# Reading a Nanobody Interface, Step by Step

The target is a GyrI-like small molecule binding domain-containing protein from the archaeon Methanophagales. The binder is a nanobody, a single antibody domain that reaches its target mainly through three loops, CDR1 to CDR3. Every structure and outcome here is computed; nothing has been measured in a laboratory.

Target sequence: MKLAESGEVKVKTTKPQEVAFAVHKGSYQKLGEVFGKLVQWMEENRYAIVGPSVTVCYNDPHTTPEEELVSECQFPVRKRR

Starting nanobody: QVQLQESGGGLVQAGGSLRLSCAASGSIRDILYSGWYRQAPGKEREQVAGITNEDTTYYADSVKGRFTISRDNDTVYLQMNSLKPEDTAVYYCAAIVLLAENRYRVESYWGQGTQVTVSS

Backbone model:
Amino acid sequence: MKLAESGEVKVKTTKPQEVAFAVHKGSYQKLGEVFGKLVQWMEENRYAIVGPSVTVCYNDPHTTPEEELVSECQFPVRKRR
Amino acid sequence: QVQLQESGGGLVQAGGSLRLSCAASGSIRDILYSGWYRQAPGKEREQVAGITNEDTTYYADSVKGRFTISRDNDTVYLQMNSLKPEDTAVYYCAAIVLLAENRYRVESYWGQGTQVTVSS
Repeated sequence: MKLAESGEVKVKTTKPQEVAFAVHKGSYQKLGEVFGKLVQWMEENRYAIVGPSVTVCYNDPHTTPEEELVSECQFPVRKRR
Repeated sequence: QVQLQESGGGLVQAGGSLRLSCAASGSIRDILYSGWYRQAPGKEREQVAGITNEDTTYYADSVKGRFTISRDNDTVYLQMNSLKPEDTAVYYCAAIVLLAENRYRVESYWGQGTQVTVSS
């Protein structure tokens, strides 16, 4: 793999990655239950977790009332045989 | 930044018990979810237990009734009873953390793993 030169901006394409995901409306402090349900679902449906979780924020937490926050919890997965 | 430090692995005979610990340190506002995963040679990593910040627990069917997850402050524990040779694996702690320094960021962290070996 060849590294880009310092300060150089480049474009690359990465391979597609399946994720298991769930959307949550509300406080980020309630995300624990969302992640718990997501992990249980993955176990029941024979998905393996292949990397760290990712949380996508759909609206700005600095300006959005807590009850109106929208986020998406993801785990990168691979279907087990 | 958050670090997870695992301890408590080792060699034990079938039917025995071990208690794993995972201490989290760093810039933590809340640990939203934490859990234990295991990976045996040639097998995929699997979740064995998890616990939320409201103490809701999850267990894989293969360990129900034998393993108990619990937490105290920023430490999560896995009590493993009635161990079987098929429980032999590297056990990894993982945590999903709401960061203290940036309360609007949620990040996941993994420990380095601790070996559990169950002899027959």

Residues are numbered sequentially along each chain shown. The target site combines helix residues such as L31, G32, E33, F35, V39 and E43 with strand and loop residues such as I49, S53, T55, H62, F75 and R78. It is part greasy, part charged.

In the starting model, binder Y33 sits against target F35 and V39, I96 against F35, S53 and F75, and Y104 against P61 and H62. Binder E44 forms a salt bridge with target R78. Each step below changes two binder residues in the incumbent, the best design so far.

## 1. Positions 52 and 108

Q: What happens with T to Y at position 52 in CDR2 and S to W at position 108 in CDR3?

A: The pair is strongly disfavored by the calculation, and the incumbent stays. T52 rests on target G32, and S108 hydrogen-bonds to the backbone of S53. With both mutations the model finds no pose it trusts, so the new contacts cannot be read. Two much larger side chains may simply need more room than these spots offer.

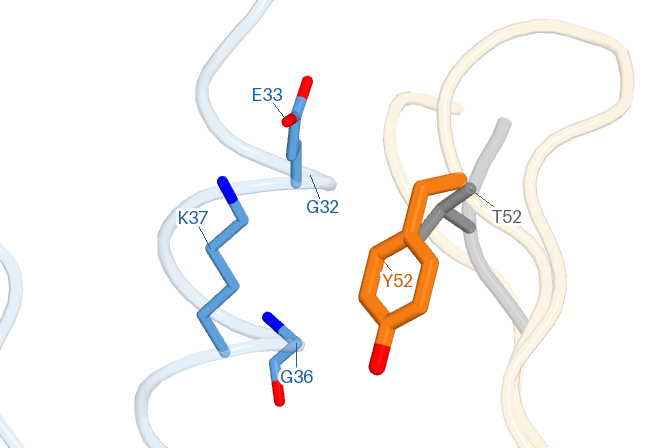
T to Y at position 52, near target G32, E33, G36 and K37; the old side chain is gray, the new one orange and the target's residues blue. Here and below, any dashes link polar atoms that lie close in one sampled model; some don't hold up in repeat predictions, and the text doesn't count them.

## 2. Positions 32 and 58

Q: What do L to Y at position 32 in CDR1 and Y to W at position 58 in CDR2 do?

A: The calculation disfavors them, and the incumbent is kept. L32 touches target L31; Y32 reaches Q29, L31 and G32 and hydrogen-bonds to the backbone of Y28. Y58 has no lasting contact, whereas W58 lies against V39, E43 and A48. Yet binder Y33 loses F35 and Y37 loses I49. Those losses may outweigh the gains.

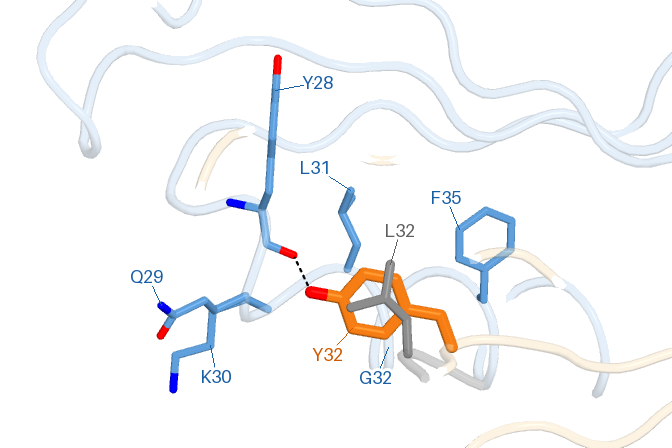
L to Y at position 32, with target Y28, Q29, L31, G32 and F35 among the residues drawn.

## 3. Positions 32 and 59

Q: How does L to Y at position 32 fare alongside Y to A at position 59 in CDR2?

A: This pair too is disfavored, leaving the incumbent in place. Y32 again gains the hydrogen bond to the Y28 backbone and touches L31 and G32. At position 59, both the old tyrosine and the new alanine only graze target E43. The listed contacts do not explain the drop.

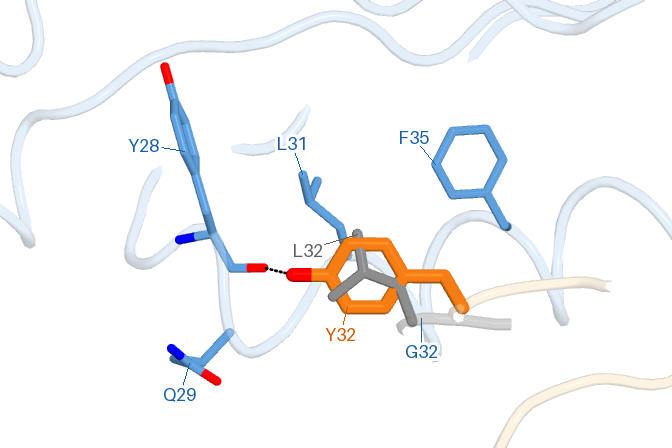
L to Y at position 32, with target Y28, Q29, L31, G32 and F35.

## 4. Positions 56 and 98

Q: What follows from T to Q at position 56 in CDR2 and L to F at position 98 in CDR3?

A: The prediction gets worse, and neither mutation is carried forward. Position 56 has no steady contact before or after. L98 sits on target Q29; F98 covers both Y28 and Q29, and binder Y104 also picks up Y28. More contact does not bring a better result here, and the contacts do not say why.

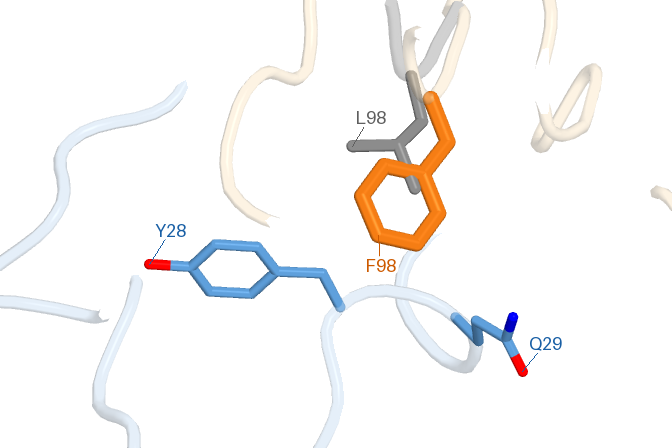
L to F at position 98, beside target Y28 and Q29.

## 5. Positions 58 and 98

Q: Can Y to G at position 58 be combined with L to Y at position 98?

A: Not profitably, by this calculation: the pair is disfavored and the incumbent remains. G58, like Y58, makes no steady contact. Y98 spreads from Q29 onto Y28, much as F98 does. Glycine adds backbone flexibility, which may carry a cost, but the contacts alone leave the result open.

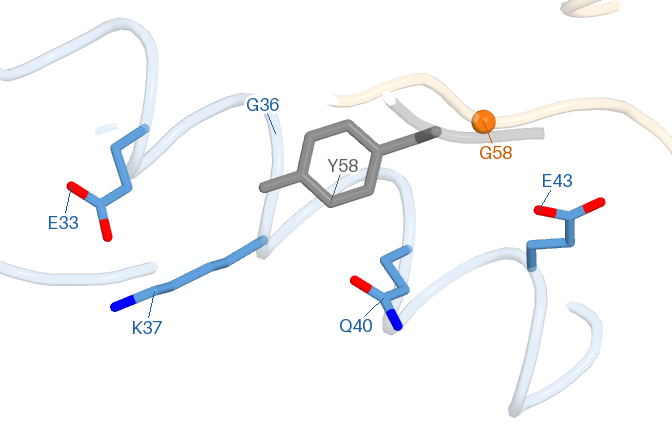
Y to G at position 58, with target E33, G36, K37, Q40 and E43.

## 6. Positions 32 and 52

Q: What is the effect of L to V at position 32 and T to F at position 52?

A: It is strongly disfavored, so the incumbent stands. L32 had target L31 and T52 had G32, but the model settles on no reliable pose for the mutant. Phenylalanine is much bulkier than threonine, and crowding near G32 is a possible cause; the shorter valine may also contribute.

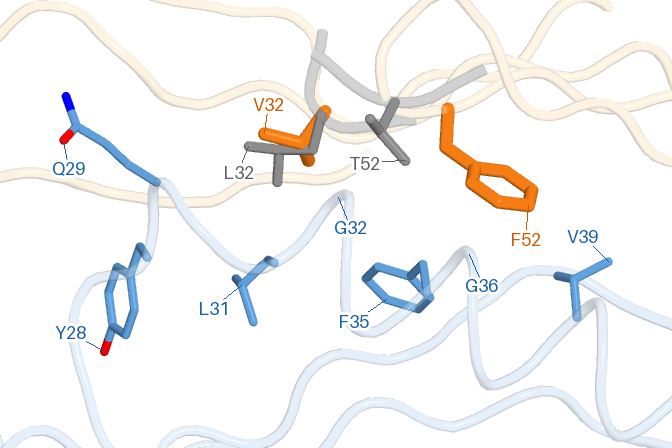
T to F at position 52 and L to V at position 32, with target residues including L31, G32, F35 and G36.

## 7. Positions 58 and 108

Q: How do Y to M at position 58 and S to T at position 108 perform?

A: The calculation disfavors the pair, and the incumbent is unchanged. M58 gains a contact with target G36. T108 still hydrogen-bonds to S53, though no longer to its backbone, and Y104 additionally touches Y28. Polarity at 108 is preserved, so the contacts give no clear reason for the decline.

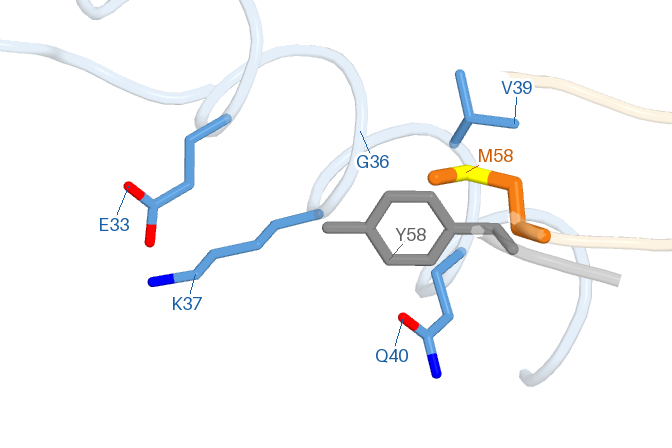
Y to M at position 58, with target E33, G36, K37, V39 and Q40.

## 8. Positions 32 and 58

Q: What do L to M at position 32 and Y to F at position 58 achieve together?

A: They are disfavored, and the incumbent keeps its place. M32 touches L31 and G32, where L32 had only L31. F58 finds V39, E43 and I49, where Y58 had nothing steady. Both positions gain contact, so the listed contacts do not account for the poorer prediction.

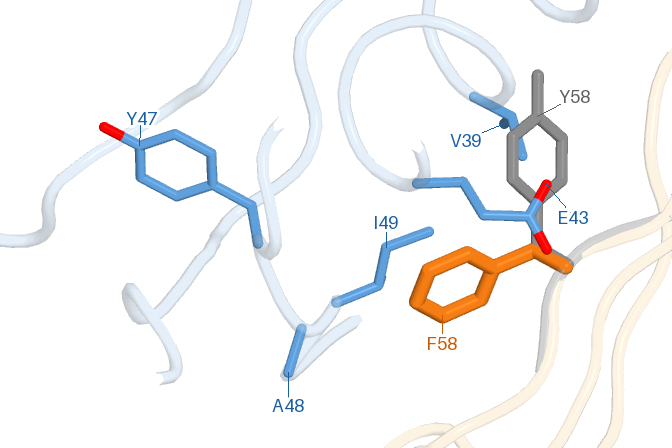
Y to F at position 58, the old binder laid onto the new pose, with target V39, E43, Y47, A48 and I49.

## 9. Positions 33 and 56

Q: What happens with Y to G at position 33 in CDR1 and T to A at position 56?

A: The result is strongly disfavored, and the incumbent holds. Y33 lies against target F35 and V39, while T56 has no steady partner. The mutant yields no dependable pose. Glycine has no side chain with which to cover those two greasy residues, a likely contributor.

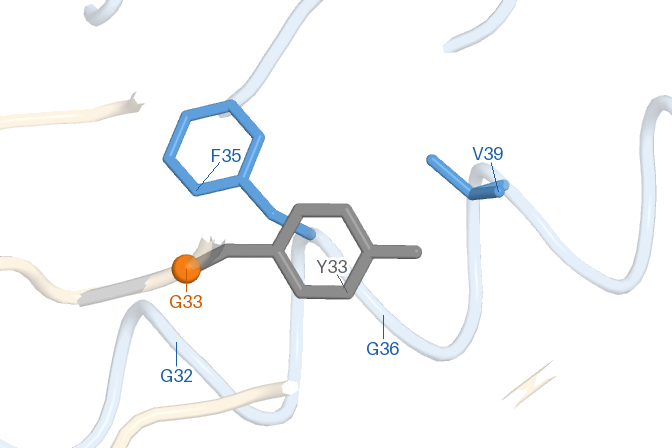
Y to G at position 33, with target G32, F35, G36 and V39.

## 10. Positions 56 and 106

Q: How do T to K at position 56 and V to S at position 106 in CDR3 change the interface?

A: They are disfavored by the calculation, so the incumbent stays. K56 forms a salt bridge with target E33 but sits near K37, which has the same charge. V106 packs against T55; S106 hydrogen-bonds to it instead. The pose shifts, and Y104 gains a hydrogen bond to H62. Repulsion from K37 and the loss of a greasy side chain at 106 may both count against the pair.

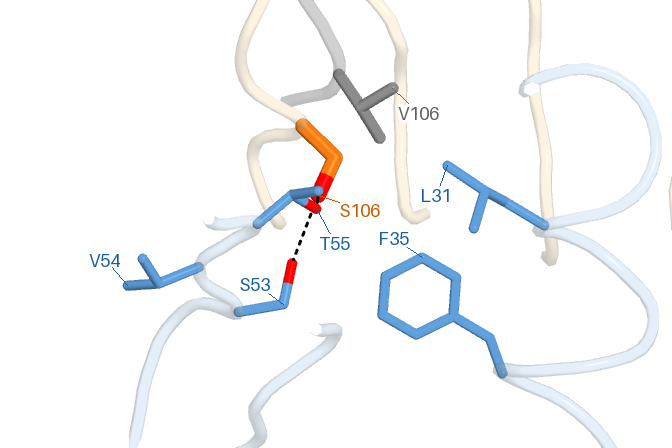
V to S at position 106, with target L31, F35, S53, V54 and T55.

## 11. Positions 33 and 59

Q: What comes of Y to R at position 33 and Y to R at position 59?

A: The pair is strongly disfavored, and the incumbent remains. No trustworthy pose emerges. Y33 had been covering F35 and V39, while Y59 only brushed E43. A positive charge is probably a poor replacement for an aromatic ring against greasy residues.

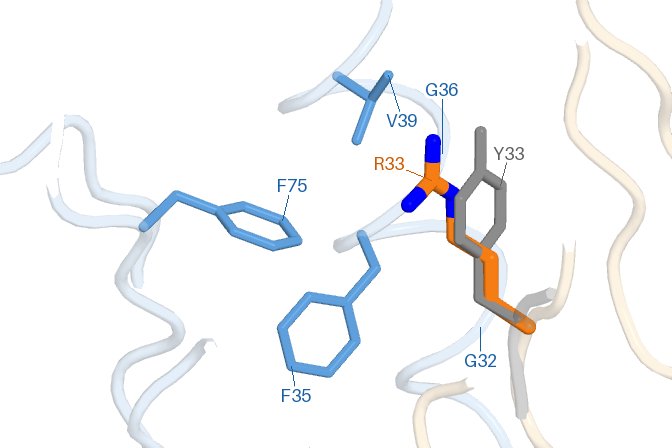
Y to R at position 33, laid onto the earlier design's pose, with target G32, F35, G36, V39 and F75.

## 12. Positions 58 and 96

Q: What do Y to F at position 58 and I to L at position 96 in CDR3 do as a pair?

A: They are favored by the calculation, and both mutations enter the new incumbent. F58 touches target G36, K37 and Q40, where Y58 had no steady contact. I96 met F35, S53 and F75; L96 meets L31 and F35. Binder Y33 loses V39, and E46 comes near like-charged E43. Losing tyrosine's hydroxyl may suit position 58, but the same change was disfavored beside L32M, so neither mutation can be credited alone.

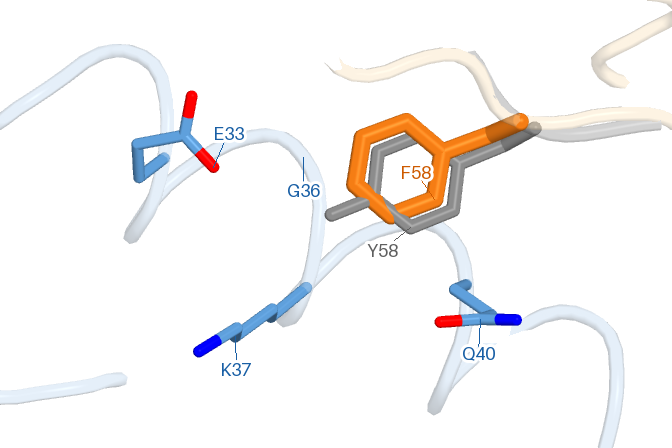
Y to F at position 58, with target E33, G36, K37 and Q40.

## 13. Positions 33 and 98

Q: In this updated incumbent, what do Y to D at position 33 and L to Y at position 98 bring?

A: They are strongly disfavored, and the incumbent is retained. Y33 now touches G32, F35 and G36, and L98 only grazes Q29. With the mutations, the pose is no longer reliable. A small, negatively charged aspartate is likely a bad match for F35.

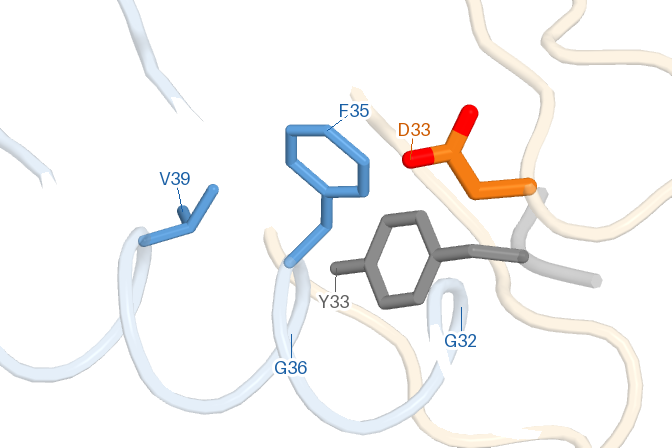
Y to D at position 33, with target G32, F35, G36 and V39.

## 14. Positions 32 and 98

Q: Do L to F at position 32 and L to W at position 98 suit the site?

A: The calculation strongly disfavors them, so the incumbent stays. F32 broadens its contact from Q29 to Y28, Q29, L31 and G32, W98 sits firmly on Q29, and Y33 regains V39. Elsewhere, E44 loses A48, T52 loses its hydrogen bond to E33, and N53 loses one to the Q29 backbone. The larger rings may cost the design those polar contacts.

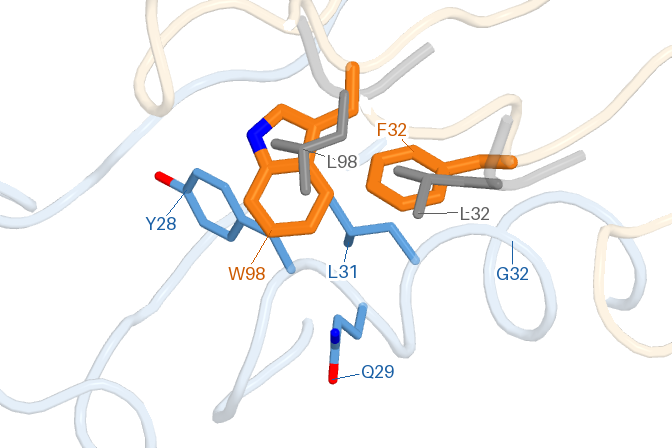
L to F at position 32 and L to W at position 98, with target Y28, Q29, L31 and G32.

## 15. Positions 54 and 102

Q: What is the outcome of E to F at position 54 in CDR2 and N to G at position 102 in CDR3?

A: Strongly disfavored; the incumbent is kept. E54 forms a salt bridge with target K30, although it also lies against like-charged E33. N102 only grazes H62. The mutant has no confident placement. Phenylalanine cannot replace the salt bridge, which may matter here.

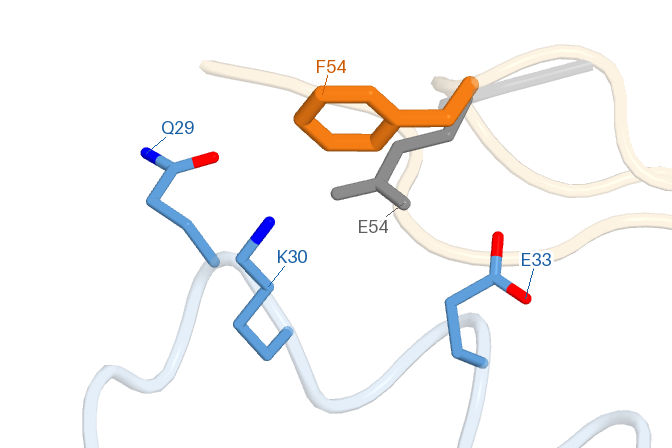
E to F at position 54, laid onto the earlier design's pose, with target Q29, K30 and E33.

## 16. Positions 30 and 108

Q: How do D to R at position 30 in CDR1 and S to R at position 108 fare?

A: The pair is strongly disfavored, and the incumbent does not change. D30 grazes Q29, while R30 has no steady contact. S108 hydrogen-bonds to S53 and its backbone; R108 instead forms a salt bridge with E43, in a different pose. The long, charged arginine may favor that other arrangement, and its salt bridge does not rescue the prediction.

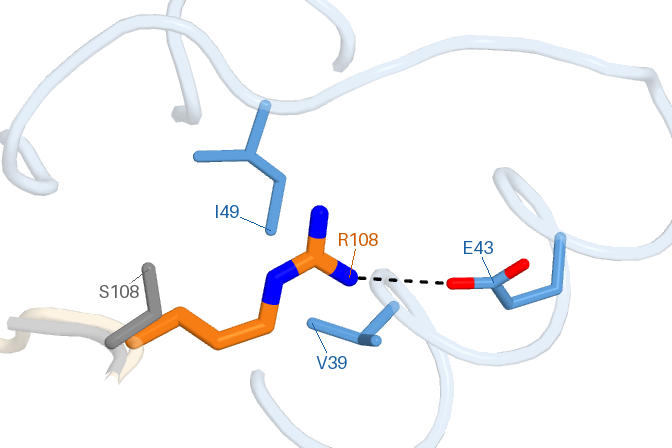
S to R at position 108, the old binder laid onto the new pose, with target V39, E43 and I49.

## 17. Positions 52 and 108

Q: What do T to N at position 52 and S to H at position 108 change?

A: The pair is favored, and both mutations join the incumbent. T52 touches G32 and E33 and hydrogen-bonds to E33; N52 touches G32 and G36 and hydrogen-bonds to the G32 backbone. H108 keeps a hydrogen bond to S53 and adds contact with target P52. The pose shifts: Y33 gains V39 and F75 but loses G36, and Y37 loses I49. Modest, polar side chains appear to suit both spots, though their effects are not separated.

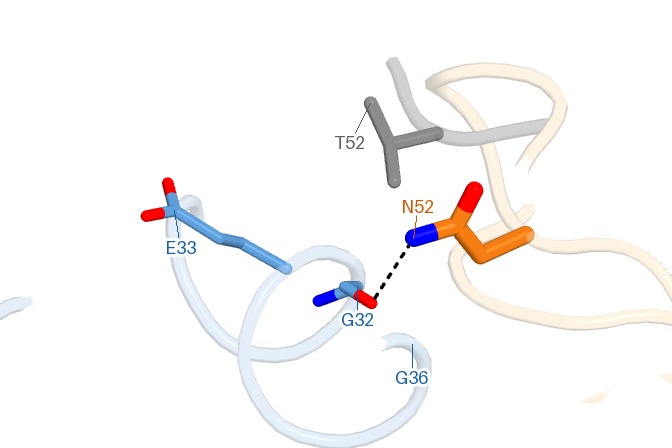
T to N at position 52, with target G32, E33 and G36.

## 18. Positions 52 and 96

Q: What happens with N to K at position 52 and L to Y at position 96?

A: This is strongly disfavored, and the incumbent stays. N52 has its G32 and G36 contacts, and L96 sits on F35, but the mutant gives no reliable pose. Lysine's length and charge, tyrosine's bulk, or both may be to blame.

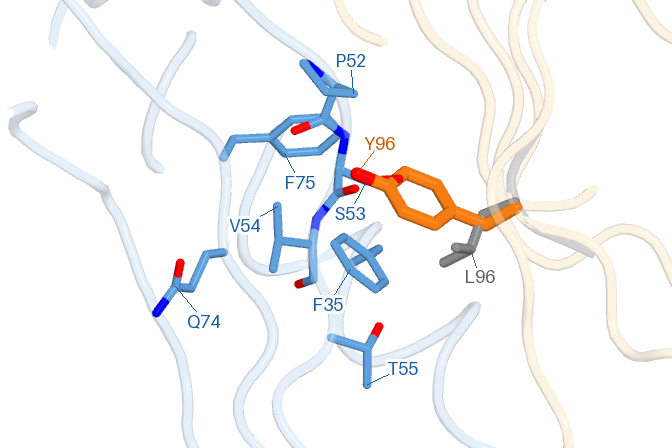
L to Y at position 96, laid onto the earlier design's pose, with target residues including F35, S53, T55 and F75.

## 19. Positions 33 and 98

Q: Does the current incumbent accept Y to D at position 33 with L to Y at position 98?

A: The calculation strongly disfavors the pair again, and the incumbent stands. This time a pose can be read. D33 keeps F35 and gains a hydrogen bond to S53, but loses V39 and F75. Y98 adds Y28 to Q29. As the pose shifts, L32 loses G32, Y37 its hydrogen bond to the G51 backbone, and E44 its V50 contact. One new polar contact probably cannot repay the lost greasy ones.

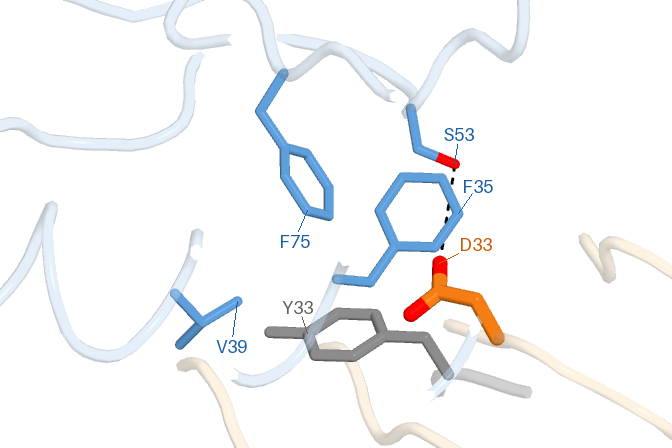
Y to D at position 33, with target F35, V39, S53 and F75.

## The final design

The overall best is the incumbent from step 17, carrying T52N, Y58F, I96L and S108H. It is strongly favored over the start, with a confident predicted interface.

Final nanobody: QVQLQESGGGLVQAGGSLRLSCAASGSIRDILYSGWYRQAPGKEREQVAGINNEDTTFYADSVKGRFTISRDNDTVYLQMNSLKPEDTAVYYCAALVLLAENRYRVEHYWGQGTQVTVSS

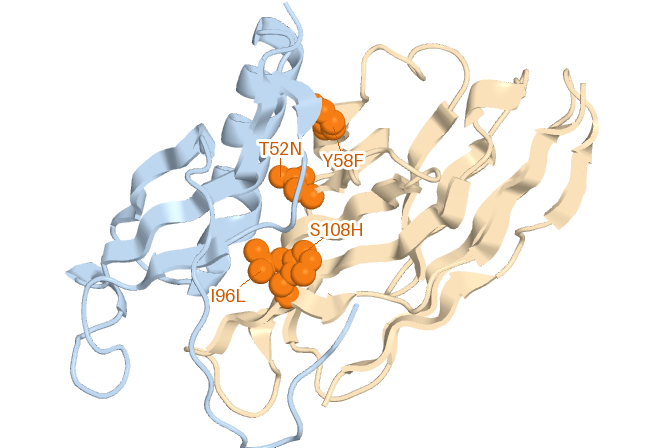
The whole final complex, target pale blue and binder pale orange, with side chains that differ from the start as orange spheres.

## What this target wants from a binder

The predictions favor keeping an aromatic tyrosine at position 33, over target F35, V39 and F75; glycine, arginine and aspartate all fare badly there, though always alongside a second mutation. Position 96 favors a greasy, unbranched-at-the-ring-free side chain such as leucine against F35. In plain terms, that means greasy but not aromatic, since tyrosine there goes with a lost pose.

At position 52, a modest polar residue such as asparagine suits G32 and G36, while tyrosine, phenylalanine and lysine all appear in strongly disfavored pairs. Position 108 favors a polar side chain that can reach S53, with histidine also touching P52; tryptophan and arginine are best avoided, and threonine brings no gain. Phenylalanine at 58 can cover the helix, but its benefit depends on its partner.

Leucine is the safest choice at 32 and 98, since every replacement tried comes out worse, even those with more contacts. Keep the charged partners too: E44 with R78, E46 with R80, D61 with R46 and K64 with E43. Because every step changes two residues, each of these lessons is a lead to test singly, not a settled rule.